Researcher: The target is an antibiotic biosynthesis monooxygenase family protein from an unclassified Frankia: MLAVMRLRVPVGEAEAFRERAERVLAALAGERGYRWARLGRAVDDSGLWVITSEWDGAGAWRRAVSAFAVRLELTPLMVYAVDEPGAFEVLLAHDGVAGAVRRASDLA

The starting design is a 70-residue minibinder: PLDEIRRLVKRDPKEAFAVITRRVDEIKAQGGKSDEDEAELRALLDLQEDAAERMGEGRPLLAEFYADLQ

Predicted complex (target, then binder):
Amino acid sequence: MLAVMRLRVPVGEAEAFRERAERVLAALAGERGYRWARLGRAVDDSGLWVITSEWDGAGAWRRAVSAFAVRLELTPLMVYAVDEPGAFEVLLAHDGVAGAVRRASDLA
Amino acid sequence: PLDEIRRLVKRDPKEAFAVITRRVDEIKAQGGKSDEDEAELRALLDLQEDAAERMGEGRPLLAEFYADLQ
Repeated sequence: MLAVMRLRVPVGEAEAFRERAERVLAALAGERGYRWARLGRAVDDSGLWVITSEWDGAGAWRRAVSAFAVRLELTPLMVYAVDEPGAFEVLLAHDGVAGAVRRASDLA
Repeated sequence: PLDEIRRLVKRDPKEAFAVITRRVDEIKAQGGKSDEDEAELRALLDLQEDAAERMGEGRPLLAEFYADLQ
């Protein structure tokens, strides 16, 4: 399951935002079913950020974002959130060695 | 104090959200992991989410993450 959070951050708040985002990534990494996460910034828009992560399934993601440790770090950032769908099934994954890997739907 | 923050959430939820965020950061910076600190953090998180709901910012997205997955 791929989680995508898009965040609009005022220019003067970027350093503080990055520090919180690092704590969010650390909190997510402590949760069961975590695979990886990324913090990114749009190359052509310095106010637009993304936090992406992958989980063993929708259940793992739901439990992770419901966890007190994660909510404590994540809630302050969500005031910046862009209101767009952010939860995606991973139906096909490519990596550099194994190539394409199909994954079952968790939503049935 | 929490009572003042509870009143602020109703009166000015934007300001309450900022105040709560700062208070949470202060408790964590002091290394507070006591049962009392955790109880205060849990109460502050509930108020922070209430403030976000009243603002209409972040709360719809949080509700989407928490409710739409289940």

Where does it sit?

Modeller: On a mostly helical surface, where target Phe68, Leu72, Pro76 and Met78 offer nonpolar packing among charged residues such as Arg20, Arg71, Glu73 and Asp83. All structures and binding outcomes here are computed predictions, not measurements.

Researcher: The first step mutates the binder with Glu64Lys and Asp68Asn. Glu64 lies near target Asp83, while Asp68 has no stable partner. What happens?

Modeller: The pair is superior to the start by the score and becomes the running best. The pose shifts, Lys64 forms a salt bridge with target Asp83, and Asn68 hydrogen-bonds to target Asp83 and Gly86. Relieving charge repulsion may help, though neither mutation can be credited alone.

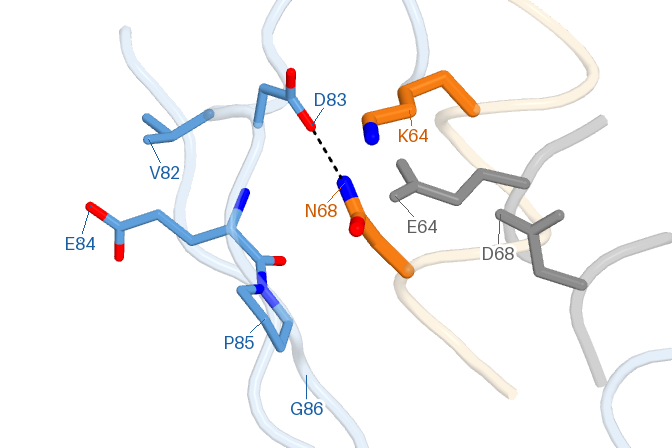
Glu64Lys and Asp68Asn near target Asp83 and Gly86, with old side chains gray, new ones orange and target residues blue. Throughout, dashed lines are the polar contacts of just the one model drawn; the text goes by what most predictions agree on, which may be fewer bonds.

Researcher: What about Thr21Gln in helix 2, where threonine rests against target Pro76?

Modeller: By the score it is inferior, so threonine stays. Glutamine still meets Pro76, but binder Phe17 and Val24 lose contacts, suggesting that it disturbs neighbouring packing.

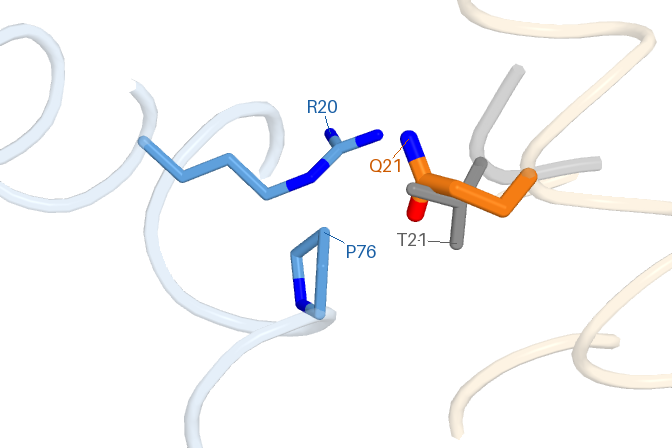
Thr21Gln beside target Arg20 and Pro76.

Researcher: Next come Glu26Ala, Lys33Asp and Tyr66Leu. Only Tyr66 has steady contacts, lying against target Val65 and Arg71 and hydrogen-bonding to Thr75.

Modeller: This variant scores as inferior and is dropped. Leu66 only grazes target Val65 and Thr75. Losing the ring and hydroxyl is the likeliest cause, although the other mutations may contribute.

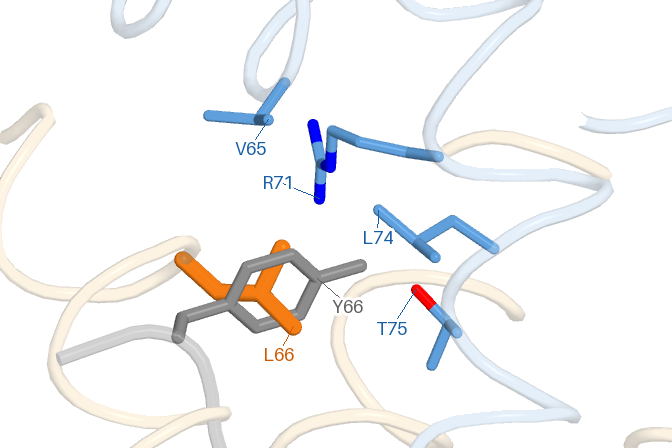
Tyr66Leu with target Val65, Arg71 and Thr75.

Researcher: And Leu41Met in helix 3? Leucine touches target Phe68 and Leu72.

Modeller: The score is essentially level, so leucine remains. Methionine keeps only Leu72, which binder Lys28 now also touches, perhaps an even trade.

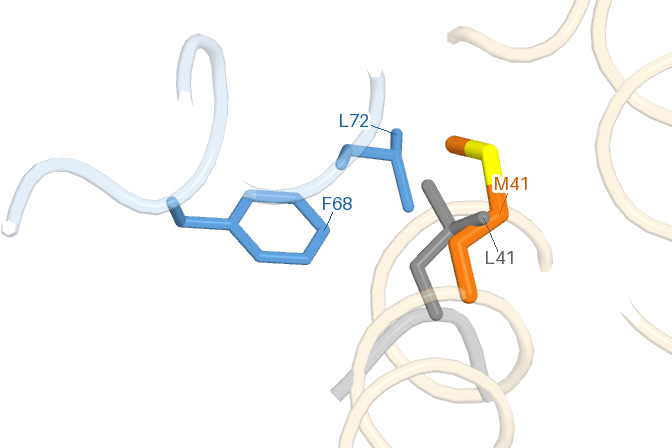
Leu41Met beside target Phe68 and Leu72.

Researcher: Asp25Gly changes a helix 2 residue that forms salt bridges with target Arg20 and Arg23.

Modeller: That is inferior by the score, and the running best stands. Glycine makes no lasting contact, and the pose moves. The lost charge pairing probably matters, and glycine also tends to destabilize helices.

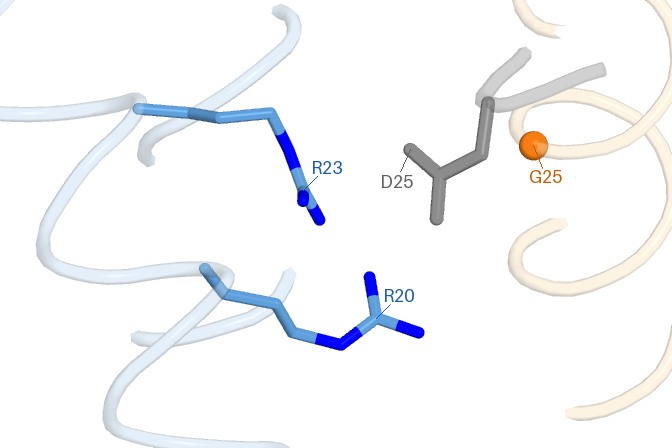
Asp25Gly with target Arg20 and Arg23.

Researcher: How does Lys28Arg fare? Lysine pairs with target Glu73.

Modeller: It comes out inferior, so lysine is retained. Arginine makes the same salt bridge, and the contacts do not explain the difference.

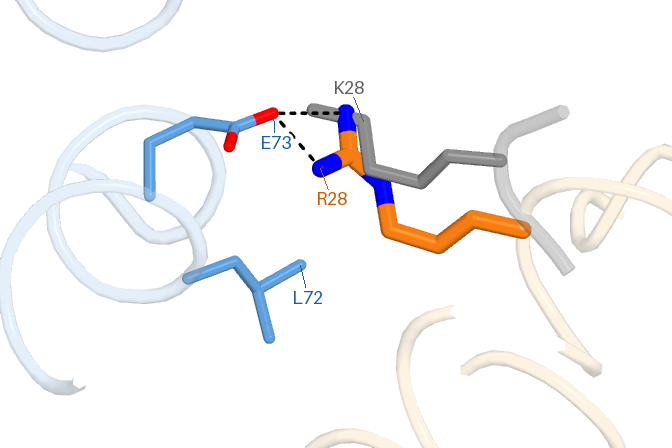
Lys28Arg near target Leu72 and Glu73.

Researcher: Leu45Val alters helix 3, where leucine sits against target Phe68, Arg71 and Leu72.

Modeller: Valine is superior by the score and joins the running best. It touches the same residues, but the binder shifts: its Asp46 gains a salt bridge to target Arg71 and its Lys28 reaches target Leu72, while its Phe17 and Thr21 lose some packing. The shorter side chain may let the helix settle more favorably.

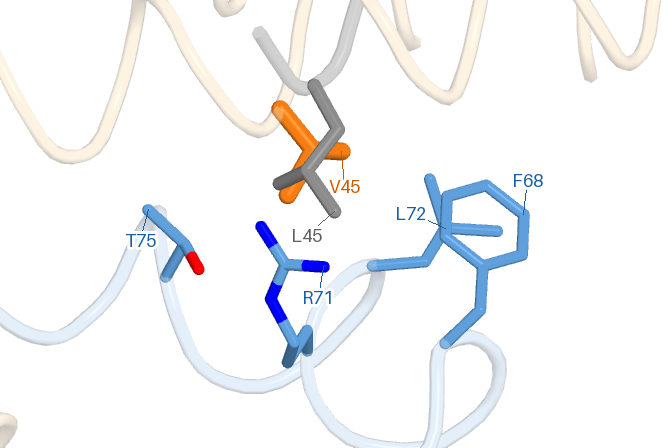
Leu45Val among target Phe68, Arg71 and Leu72.

Researcher: The next step combines Lys28Ser, Val45Leu and Asp46Leu. Lys28 meets target Leu72 and Glu73, Val45 occupies the patch just described, and Asp46 pairs with target Arg71.

Modeller: The score rates it far inferior, and it is discarded. Ser28 and Leu46 have no steady partners, while Leu45 touches target Phe68, Arg71 and Thr75. Losing the salt bridges plausibly compounds the cost of restoring leucine.

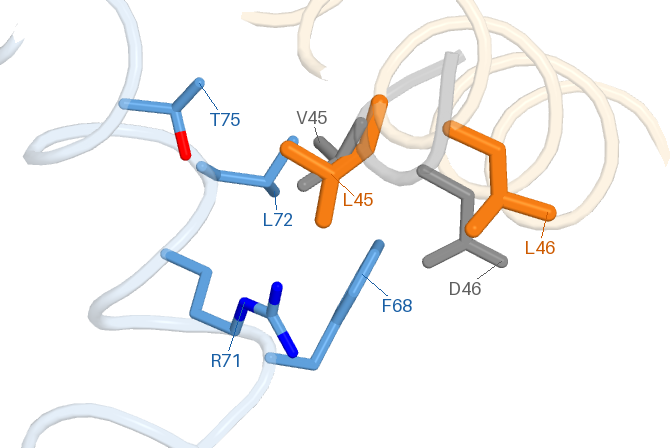
Val45Leu and Asp46Leu with target Phe68, Arg71, Leu72 and Thr75.

Researcher: What of Asp25Ala, Gln48Arg and Ala67Ile? Asp25 pairs with target Arg20, Gln48 lies on target Thr75 and Pro76, and Ala67 has no regular contact.

Modeller: Together they are far inferior by the score, and none is kept. In a shifted pose, Arg48 adds a hydrogen bond to the backbone of target Leu72, and Ile67 reaches target Arg62 and Ala87. Ala25 loses the salt bridge, as glycine did, which makes it a suspect without isolating it.

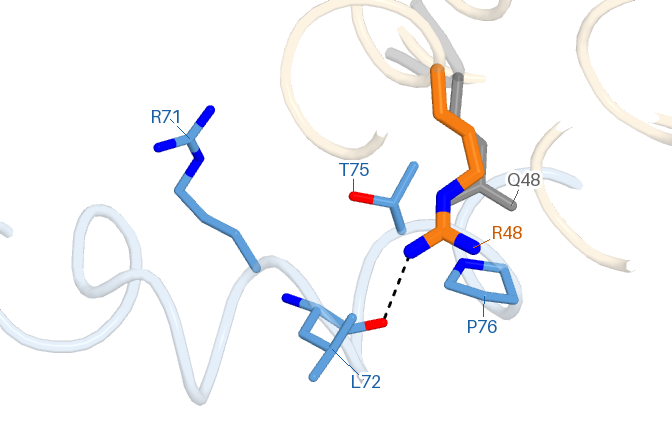
Gln48Arg near target Leu72, Thr75 and Pro76.

Researcher: Phe65Ile is in helix 4, where the ring currently touches target Gly86.

Modeller: It roughly ties with the running best and is not adopted. Isoleucine contacts target Trp61 and Val65 instead, apparently exchanging comparable packing.

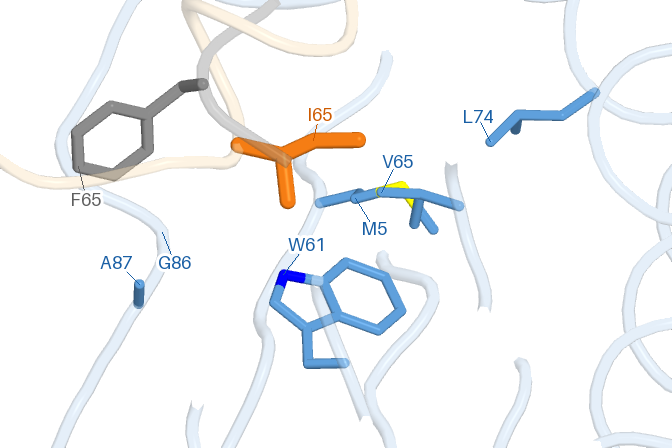
Phe65Ile with target Trp61, Val65 and Gly86.

Researcher: Now take Gln48Ile, Leu62Trp and Ala67Ile. Gln48 meets target Thr75 and Pro76, Leu62 meets target Met5 and Ala81, and Ala67 remains unengaged.

Modeller: This set is far inferior by the score, leaving the running best unchanged. Ile48 keeps the same partners, Trp62 lies against target Arg71 and Met78, and Ile67 brushes target Ala87. Tryptophan's bulk or the loss of glutamine's amide could be responsible, but the effects cannot be separated.

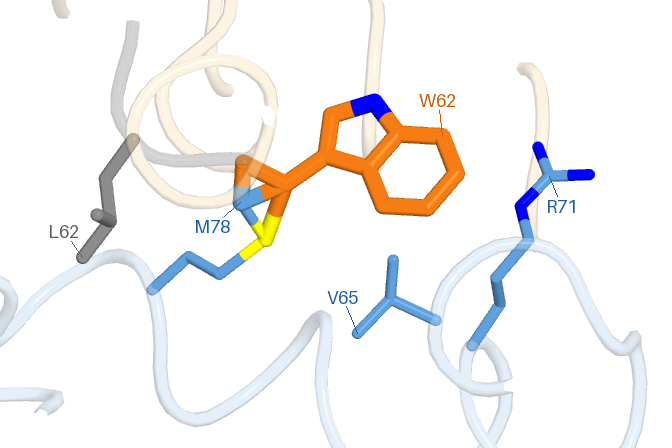
Leu62Trp near target Val65, Arg71 and Met78.

Researcher: And Thr21Val? Threonine now only skims target Arg20.

Modeller: Valine scores as inferior and is set aside. It makes glancing contact with target Arg20 and Pro76, and binder Lys28 leaves target Leu72. Since the two side chains are similar in size, the hydroxyl may matter, though no contact shows why.

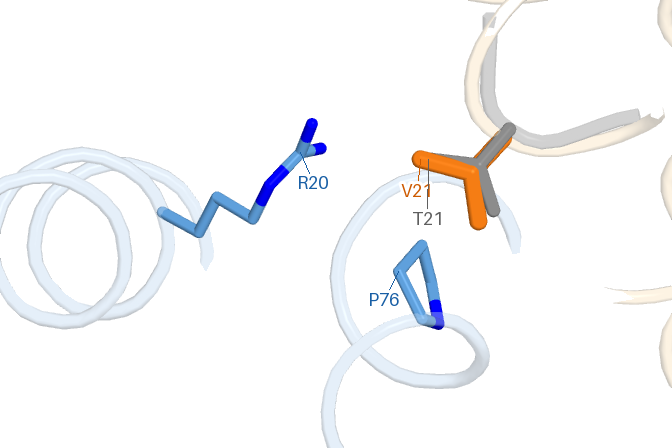
Thr21Val beside target Arg20 and Pro76.

Researcher: Leu61Arg comes with Ala63Ile. Leu61 has no steady partner at this point, and Ala63 just grazes target Met78.

Modeller: The result is about equal by the score, so neither carries forward. Arg61 touches target Asp83 without a salt bridge, and Ile63 meets target Val65. Added contacts evidently need not bring a predicted gain.

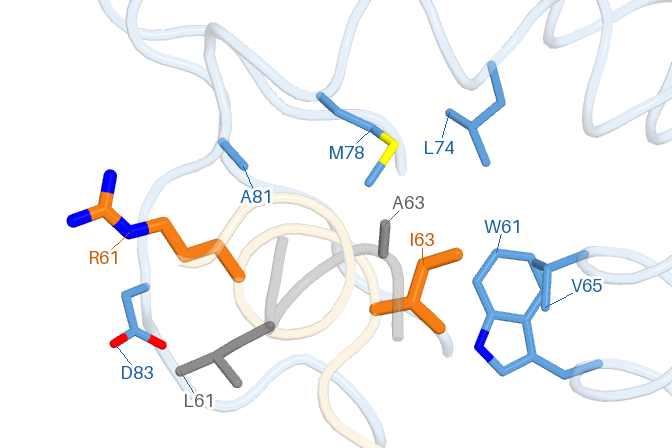
Leu61Arg and Ala63Ile with target Val65, Met78 and Asp83.

Researcher: What about Glu57Val, Lys64Glu and Phe65Ile? Neither Glu57, in a loop, nor Lys64 now holds a contact, and Phe65 touches target Gly86.

Modeller: By the score this combination is superior, and it becomes the running best. The pose changes, placing Val57 on target Met78, Glu64 on target Trp61, and Ile65 on target Val65 and Arg71. Binder Leu61 also reaches target Trp61 and Leu74, so broader nonpolar packing is a plausible reason. Phe65Ile alone was neutral, which suggests that at least one companion is needed. Lys64 had already lost its salt bridge, so reversing its charge need not contradict the first step.

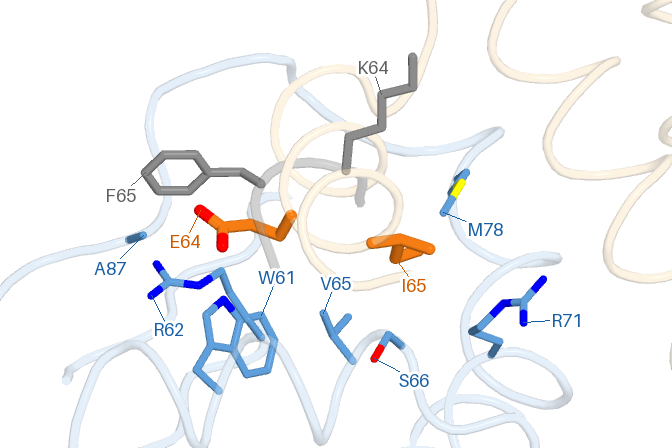
Lys64Glu and Phe65Ile near target Trp61, Arg62, Val65 and Arg71.

Researcher: Pro60His changes a helix 4 residue resting on target Asp83.

Modeller: Histidine proves superior by the score and is carried forward. It hydrogen-bonds to target Asp83 and lies against Glu84 and Pro85. This acidic loop probably suits a hydrogen-bond donor, which proline lacks.

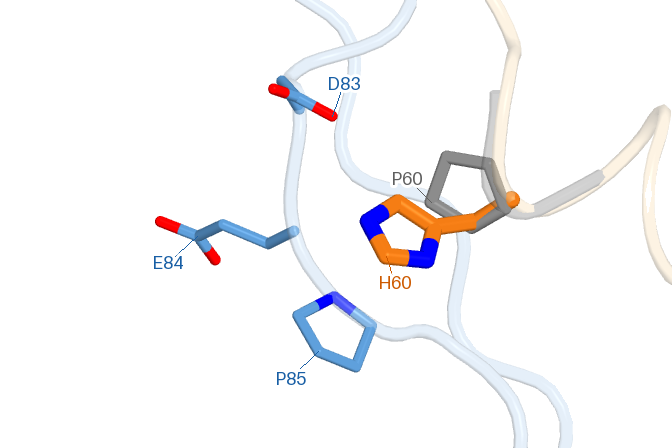
Pro60His with target Asp83, Glu84 and Pro85.

Researcher: How do Thr21Asn and Ile65Thr fare? Thr21 lightly brushes target Arg20 and Pro76, while Ile65 contacts target Val65, Ser66 and Arg71.

Modeller: They score as inferior to the running best and are dropped. Asn21 remains marginal, and Thr65 trades its packing for a hydrogen bond to the backbone of target Val65. Binder Glu49 also loses its hydrogen bond to target Thr75. Reduced nonpolar contact may hurt, but other replacements of Thr21 were inferior on their own.

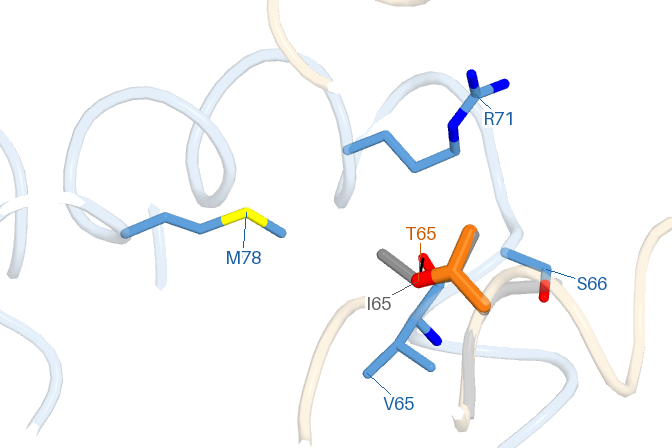
Ile65Thr beside target Val65, Ser66 and Arg71.

Researcher: Which design ranks highest overall?

Modeller: The one carrying Leu45Val, Glu57Val, Pro60His, Phe65Ile and Asp68Asn, with position 64 back at glutamate. It is far superior to the start by the score, and its interface is confidently predicted: PLDEIRRLVKRDPKEAFAVITRRVDEIKAQGGKSDEDEAELRALVDLQEDAAERMGVGRHLLAEIYANLQ

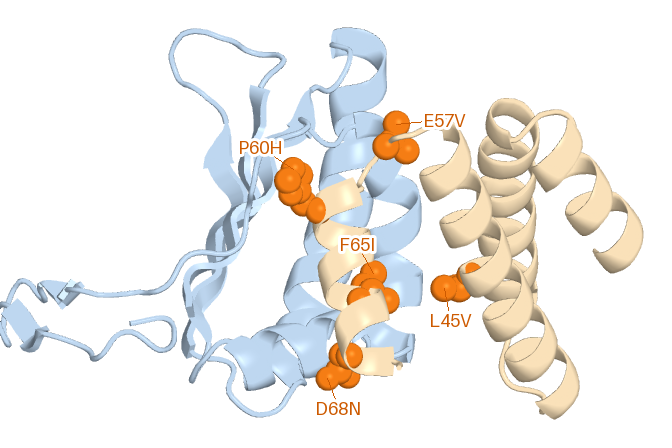
The final complex, with the target pale blue, the binder pale orange and side chains that differ from the start as orange spheres.

Researcher: What does this target want from a binder?

Modeller: The predictions favor nonpolar packing by moderately sized side chains: binder Val45 against target Phe68, Arg71 and Leu72, Val57, Leu61 and Leu62 around target Met78, and Ile65 against target Val65. The ring of binder Phe17 covers target Pro76 and Val79, though no mutation tests it.

Around that packing, they favor matched polar partners: binder Asp25 for target Arg20, Lys28 for target Glu73, Asp46 and Glu49 for target Arg71, and a donor such as His60 for target Asp83. In the final pose, binder Glu64 pairs with target Arg62 and Asn68 hydrogen-bonds to target Ser66, so their partners depend on how the binder sits.

The predictions disfavor removing the binder's Asp25, lengthening Lys28 to arginine, or replacing Thr21 with the residues tried. Replacing Gln48 or Tyr66, and enlarging Leu62 or Ala67, also look unfavorable, although that evidence comes only from combined mutations.